Engineer: Which surface does this nanobody cover on its target, a DUF302 domain-containing protein from Williamsia?

Target: MELGLSTTLTDTDLATAKQKVTDALAEQGFGVLTEIDVQATMKKKLDEDMETFTILGACNPHIAHRALGVKPQIGMLLPCNVVIRADTADDTGRTLIVEAMNPDLMGSVTGEQALTPIAAEAGELLRRAIATIAAP

Starting nanobody: EVKLVESGGGLVQPGGSLRLSCAASGSVGSLMLMGWYRQTPGKQRDLVADITRGGIAYYGDSVKGRFTISRDNTKNTVYLQMNSLKPEDTAVYYCYGMAANWGVYWGQGTQVTVSS

Computed backbone of the complex, before any changes:
Amino acid sequence: MELGLSTTLTDTDLATAKQKVTDALAEQGFGVLTEIDVQATMKKKLDEDMETFTILGACNPHIAHRALGVKPQIGMLLPCNVVIRADTADDTGRTLIVEAMNPDLMGSVTGEQALTPIAAEAGELLRRAIATIAAP
Amino acid sequence: EVKLVESGGGLVQPGGSLRLSCAASGSVGSLMLMGWYRQTPGKQRDLVADITRGGIAYYGDSVKGRFTISRDNTKNTVYLQMNSLKPEDTAVYYCYGMAANWGVYWGQGTQVTVSS
């Protein structure tokens, strides 16, 4: 089972990529509820430098409501994290990796069979969002 | 600021049809969901239907198979085709929109009355 869905954006910056990601998620009904700037946080809290690394917490309200109705403990795995981070293998400094959590983990980690179709729906929508982000 | 304006309400006989539309204006490029809730006197608003920018629709149980929601993103407009109308569909229908940041906007409402 894959940890997440991934694509790469070239010739971009964080602000541009974040907008593209947010728009693609919204197309599929995922709104962004939380944002963590990991780079800034590590510098502020530990005085450690690192590359661009941002975590967006995205939820589809219909899917989230159904999942919580099945198993309230799933809230520990929500919202779905979408990471935008620097591709440190790219010397240009203008390449970002976008990764969305694989929602199938909700069923497999909890063992709750009723979550399987809900997770599959979320996964299909996130695959569509990643495909939109990947398109030129 | 997003403004939502409904139209198409009115009086119709049981078994009839109506089409509602709702046009969004203002900072509308971020509306993740558009749709309708309805409210009868003395009750809370119930979801009728909503639809994502990508065309994924969700319907309330009482309207499945009778109502169809659609969206024209170039006009920032959402439509509700209501067929096989019943007296229990009588309500004020409110357009709503949800932005990508989960901000919610409401229209002023349009009356739908299903009566002989």
């Amino acid at each position: 089972m894959e940890l997440g869905l991934s694509t790469t954006l070239t010739d971009t910056d964080l602000a541009t990529a974040k907008q593209k990601v947010t728009d693609a998620l919204a197309e599929q009904g995922f709104g962004v509820l939380t944002e963590i700037d990991v780079q800034a946080t590590m510098k502020k809290k530990l005085d450690e430098d690192m590359e661009t690394f941002t975590i967006l917490g995205a939820c589809n309200p219909h899917i989230a409501h159904r999942a919580l109705g099945v198993k309230p403990q799933i809230g520990m795995l929500l919202p779905c994290n979408v990471v935008i981070r620097a591709d440190t293998a790219d010397d240009t400094g203008r390449t970002l990796i976008v990764e969305a959590m694989n929602p199938d983990l909700m069923g497999s980690v909890t063992g709750e069979q009723a979550l399987t179709p809900i997770a599959a729906e979320a996964g299909e929508l996130l695959r569509r969002a990643i495909a939109t982000i990947a398109a030129p | 600021e997003v403004k939502l304006v409904e139209s198409g309400g009115g009086l119709v006989q049981p078994g009839g049809s109506l089409r509602l539309s709702c046009a969004a204006s203002g900072s509308v490029g971020s509306l993740m969901l558009m749709g309708w809730y309805r409210q009868t006197p003395g009750k809370q608003r119930d979801l009728v239907a909503d639809i994502t920018r990508g065309g994924i629709a969700y319907y309330g149980d009482s309207v499945k198979g009778r109502f169809t929601i659609s969206r024209d993103n170039t006009k920032n407009t959402v439509y509700l085709q209501m067929n096989s109308l019943k007296p229990e569909d009588t309500a004020v229908y409110y357009c709503y929109g949800m932005a990508a940041n989960w901000g919610v906007y409401w229209g002023q409402g349009t009356q739908v009355t299903v009566s002989s």

Analyst: A helix end at A26–Q28, the loop and strand through L33, and neighbouring C59–H62 and L125. Numbering is sequential along each chain, not by antibody convention. All structures and outcomes here are computed, none measured.

Engineer: Take binder swaps L33Y+N101D. In CDR1, L33 grazes target P61 and H62; in CDR3, N101 grazes target V32. Gain or loss?

Analyst: A predicted gain, making this the parent. Y33 lies against target G29, P61 and H62, hydrogen-bonding to N60 and the G29 backbone, while D101 remains peripheral. Tyrosine's reach and hydroxyl probably help, though the swaps are not separated.

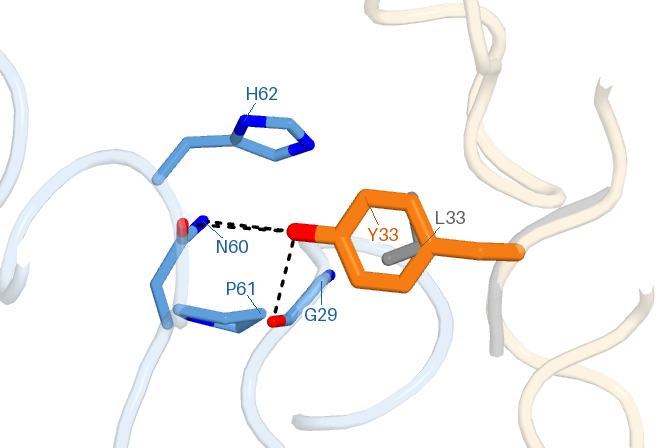
L33Y beside target G29, N60, P61 and H62, with the old side chain gray, the new orange and the target blue. These views use one predicted model apiece and draw its polar contacts as dashes; the text counts only contacts that most of the models share.

Engineer: Y33F+Y58M replaces that tyrosine and one in CDR2 that bonds to target N60 and rests on H62. The mutant binds about like the parent: true or false?

Analyst: False; predicted binding is far worse, with no reliable placement. Losing both hydroxyls that engage target N60 may explain it.

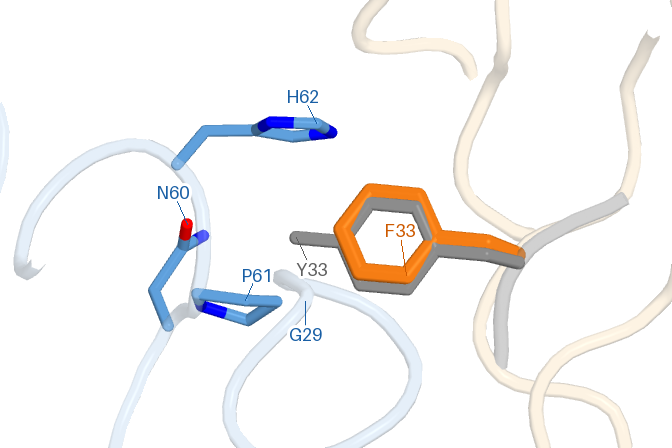
Y33F with target G29, N60, P61 and H62.

Engineer: Does A57T, at a CDR2 position without lasting target contact, improve binding?

Analyst: No, predicted binding stays roughly level. Threonine finds no steady partner either, and the parent stays.

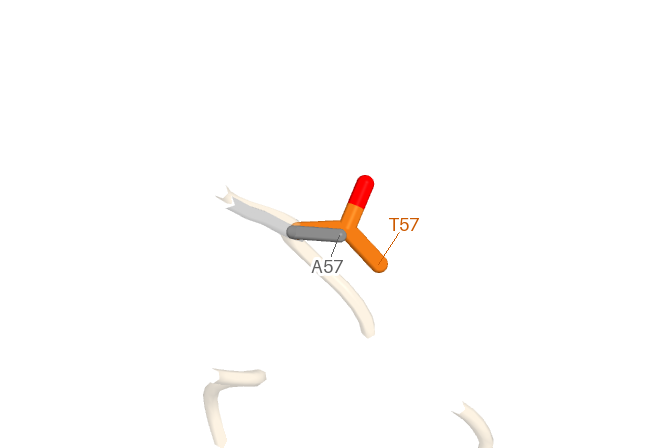
A57T, with no target residue close enough to draw.

Engineer: Y33V+D50Y changes the CDR1 tyrosine and CDR2's D50, which touches and hydrogen-bonds to target H62. Gain or loss?

Analyst: A large predicted loss, without a dependable pose. Valine probably cannot span the tyrosine's site, and a ring replacing aspartate may crowd target H62.

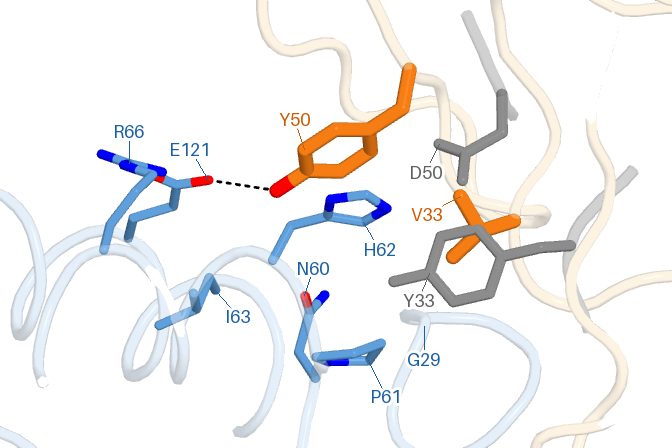
Y33V+D50Y with target G29, N60, P61 and H62.

Engineer: T52I replaces a CDR2 threonine bonded to target E27's backbone. Binding is about equal: true or false?

Analyst: False; it is predicted to weaken. I52 rests against target Q28 but has no hydroxyl, and the added packing apparently cannot repay the lost bond.

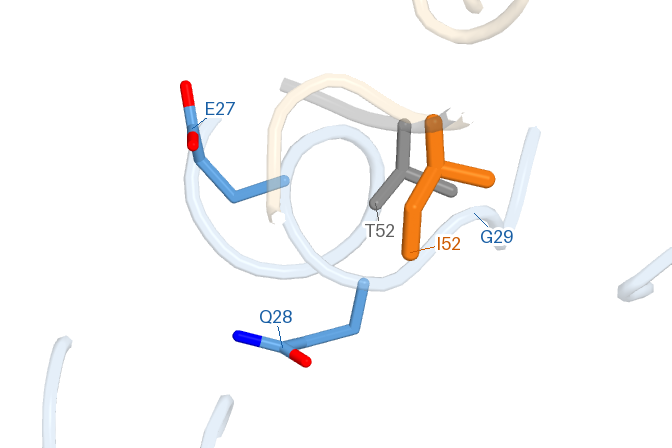
T52I with target E27, Q28 and G29.

Engineer: Consider S30G+I56V+W102M+G103E. Binder S30 and G103 lack steady contacts, and I56 touches target L125. W102 covers target G31, L33, C59 and P61, bonding to G31's backbone. Does it stick better?

Analyst: Yes, in the prediction, and it becomes the parent. M102 covers the same patch without the bond, V56 still meets target L125, and the other two stay uninvolved. Binder T52 and M98 gain packing on target G29 and P61, respectively. Tryptophan's bond seems dispensable, but no single swap can take credit.

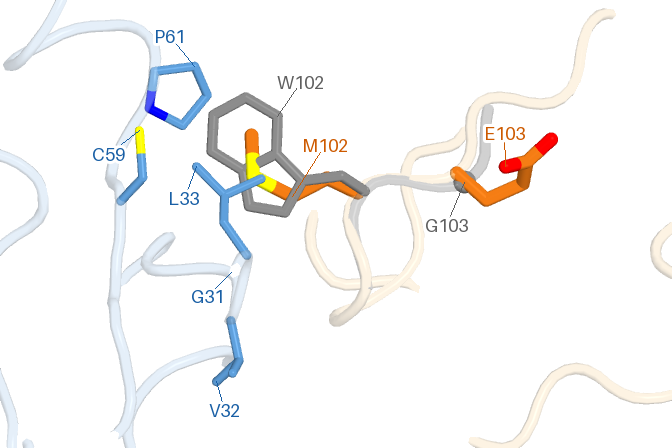
W102M and G103E with target G31, V32, L33, C59 and P61.

Engineer: Y33F+D50Q+R53L+M102E changes binder Y33 and D50 beside target H62, R53 against target E27, and M102 on that patch. Gain or loss?

Analyst: A large modelled loss, with no trustworthy pose. Removing the tyrosine hydroxyl and putting charge on a hydrophobic patch are plausible causes, unresolved among four swaps.

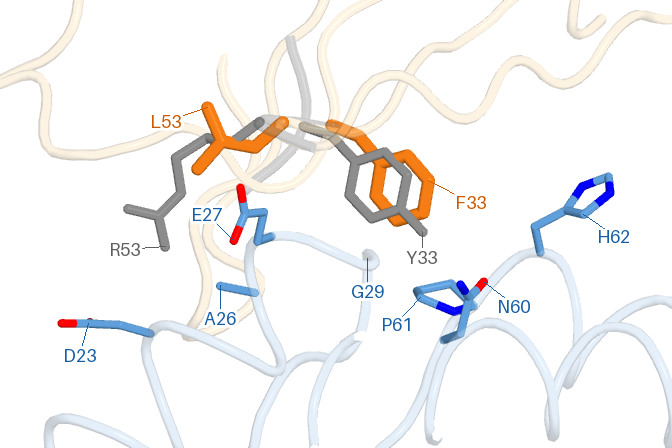
Y33F and R53L with target E27, G29, N60, P61 and H62.

Engineer: M102F replaces the methionine over target G31, L33, C59 and P61. Binding is about equal: true or false?

Analyst: False; predicted binding improves, giving a new parent. F102 keeps those contacts and adds target V32. A flat, rigid ring probably fits this hydrophobic surface better than a flexible chain.

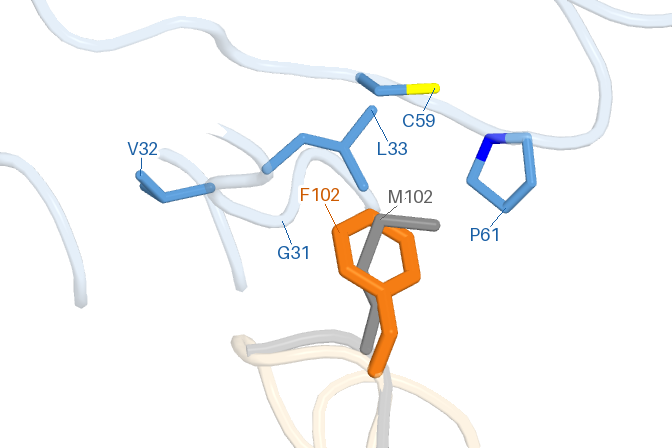
M102F with target G31, V32, L33, C59 and P61.

Engineer: Take M32N+T52S+G54Y+V56S. Binder M32 covers target A26 and G29–G31. T52 and G54 bond to target E27's backbone, T52 also touching Q28 and G29, while V56 skims Q28, L125 and R128. Does it stick better?

Analyst: No, predicted binding is much worse, and placement is uncertain. Asparagine may lose methionine's nonpolar packing, and tyrosine may crowd the helix end.

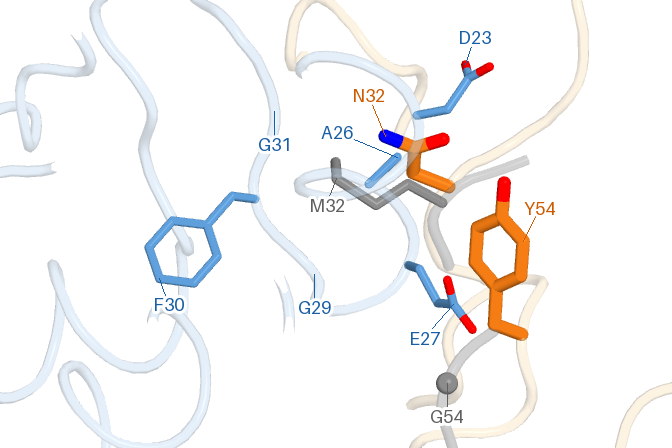
M32N and G54Y with target A26, E27, G29, F30 and G31.

Engineer: T52N alone replaces that threonine beside target E27–G29. Gain or loss?

Analyst: A large predicted loss. N52 only brushes those residues, and binder Y58 loses its bond to target N60, although R53 gains a salt bridge with target E27. Polarity alone seems insufficient; threonine's short hydroxyl-bearing shape probably matters.

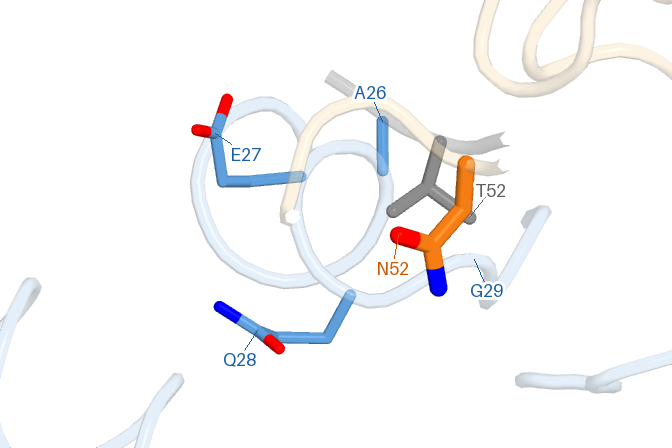
T52N with target A26, E27, Q28 and G29.

Engineer: In A99F+A100V, binder A99 has no steady partner, while A100 bonds backbone to backbone with target V32. Binding is about equal: true or false?

Analyst: True, as modelled, so the parent stays. F99 finds no lasting contact, and V100 keeps the bond, which needs no particular side-chain group.

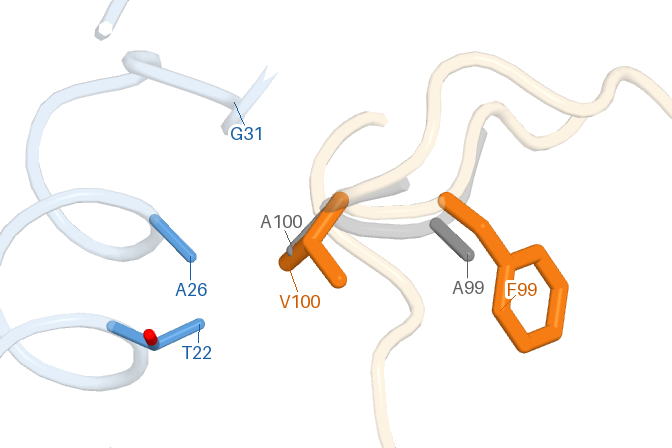
A99F+A100V with target T22, A26 and G31.

Engineer: M32F+Y33W+A100V+F102W enlarges binder residues facing, in order, target A26 and G29–G31; G29 and N60–H62; V32; and the patch around L33. Does it stick better?

Analyst: No, predicted binding worsens. Packing largely persists and W102 bonds to target V32's backbone, but V100 loses its own bond there, and neither W33 nor Y58 bonds to target N60. The combined bulk may disturb the fit.

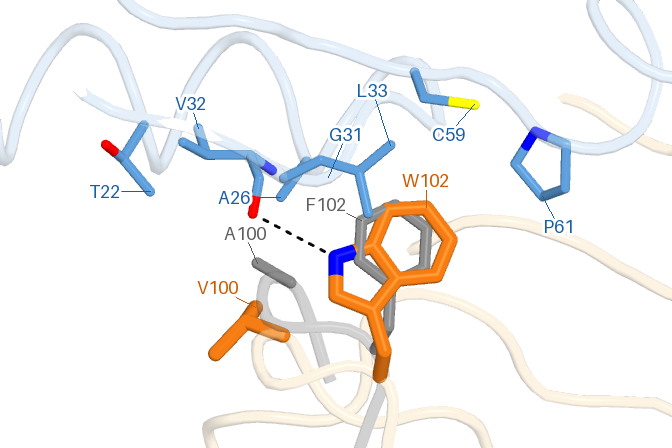
F102W and A100V with target A26, G31–L33, C59 and P61.

Engineer: Consider R53I+G54D+V56L+Y58H. Binder R53 and G54 meet target E27, V56 skims around L125, and Y58 rests on H62, bonding to N60 and E121. Gain or loss?

Analyst: A large predicted loss. D54 gains a bond to target Q28 and a salt bridge with R128, and L56 packs against L125. However, H58 lacks tyrosine's bonds, and binder T52 loses its bond to target E27. Those losses probably outweigh the additions.

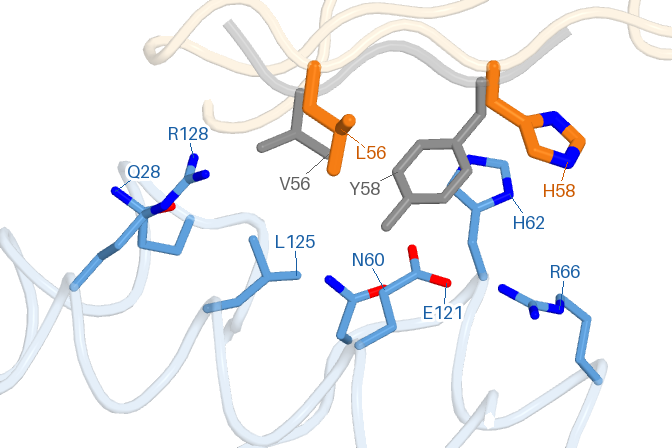
Y58H and V56L with target Q28, N60, H62, E121, L125 and R128.

Engineer: A57T+A100V changes the uninvolved CDR2 alanine and the one bonded to target V32. Binding is about equal: true or false?

Analyst: True in the prediction; the parent stays. T57 remains uninvolved, while V100 keeps the bond and touches target T22 and G31. Binder M32 loses contact with target G29, perhaps offsetting that.

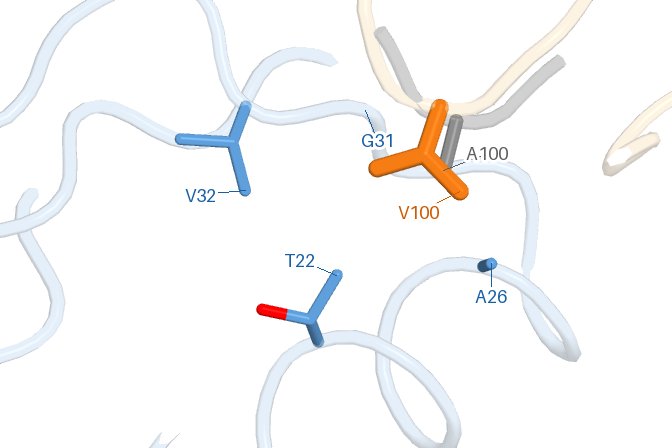
A100V with target T22, A26, G31 and V32.

Engineer: Y33L+T52S changes the tyrosine against target G29 and N60–H62, and the threonine beside E27–G29. Does it stick better?

Analyst: No, it is expected to bind worse. S52 retains the bond to target E27 but loses threonine's packing, binder L33 makes only glancing contact, and Y58 loses its bond to target N60. Both smaller side chains probably underfill their sites.

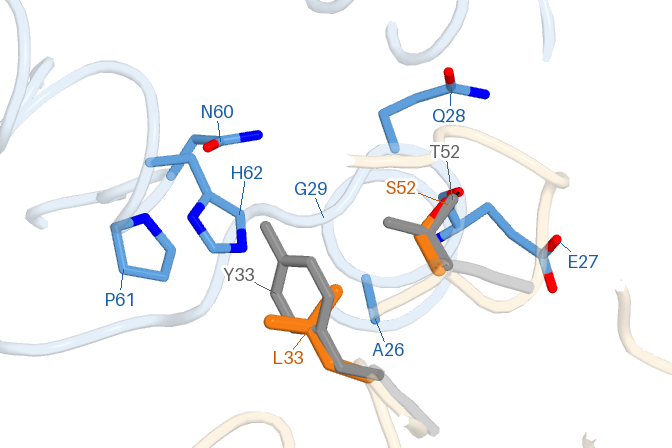
Y33L+T52S with target E27–G29 and N60–H62.

Engineer: F102L replaces the ring covering target G31–L33, C59 and P61. Gain or loss?

Analyst: A predicted loss. Leucine packs only against target L33, suggesting that this patch needs breadth and reach as well as hydrophobicity.

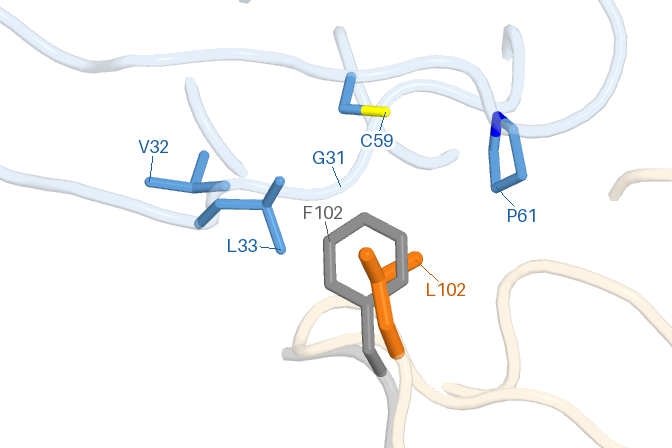
F102L with target G31, V32, L33, C59 and P61.

Engineer: Which design is best overall?

Analyst: The parent carrying S30G+L33Y+I56V+N101D+W102F+G103E. Its predicted binding is far better than the start's, with moderate confidence in the interface.

Final nanobody: EVKLVESGGGLVQPGGSLRLSCAASGSVGGLMYMGWYRQTPGKQRDLVADITRGGVAYYGDSVKGRFTISRDNTKNTVYLQMNSLKPEDTAVYYCYGMAADFEVYWGQGTQVTVSS

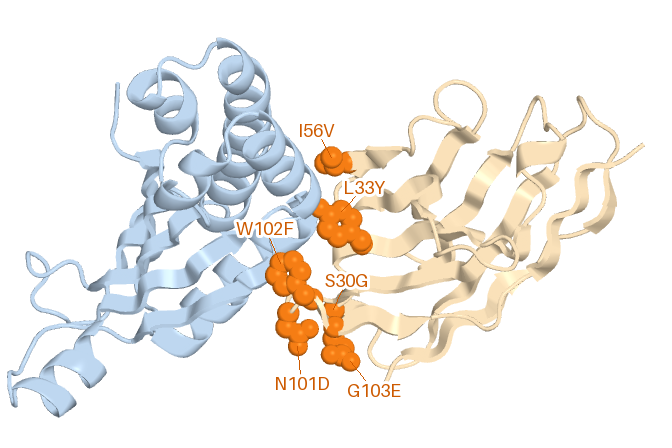
The final complex, target pale blue and binder pale orange, with side chains changed from the start as orange spheres.

Engineer: What does this target want from a binder?

Analyst: The predictions favor phenylalanine at binder position 102, across target G31–L33, C59 and P61, and a small hydroxyl-bearing threonine at 52, against the helix end. They also favor keeping Y33 and Y58, whose rings and hydroxyls engage target N60 and H62, alongside D50's bond to H62 and M32's nonpolar packing, though these positions change only in combinations.

Binder G54 and A100 supply backbone bonds to target E27 and V32, while positions 57 and 99 tolerate the swaps tried. The predictions argue against leucine at 102, isoleucine or asparagine at 52, enlarging several contact residues together, and trading established hydrogen bonds for salt bridges at the rim.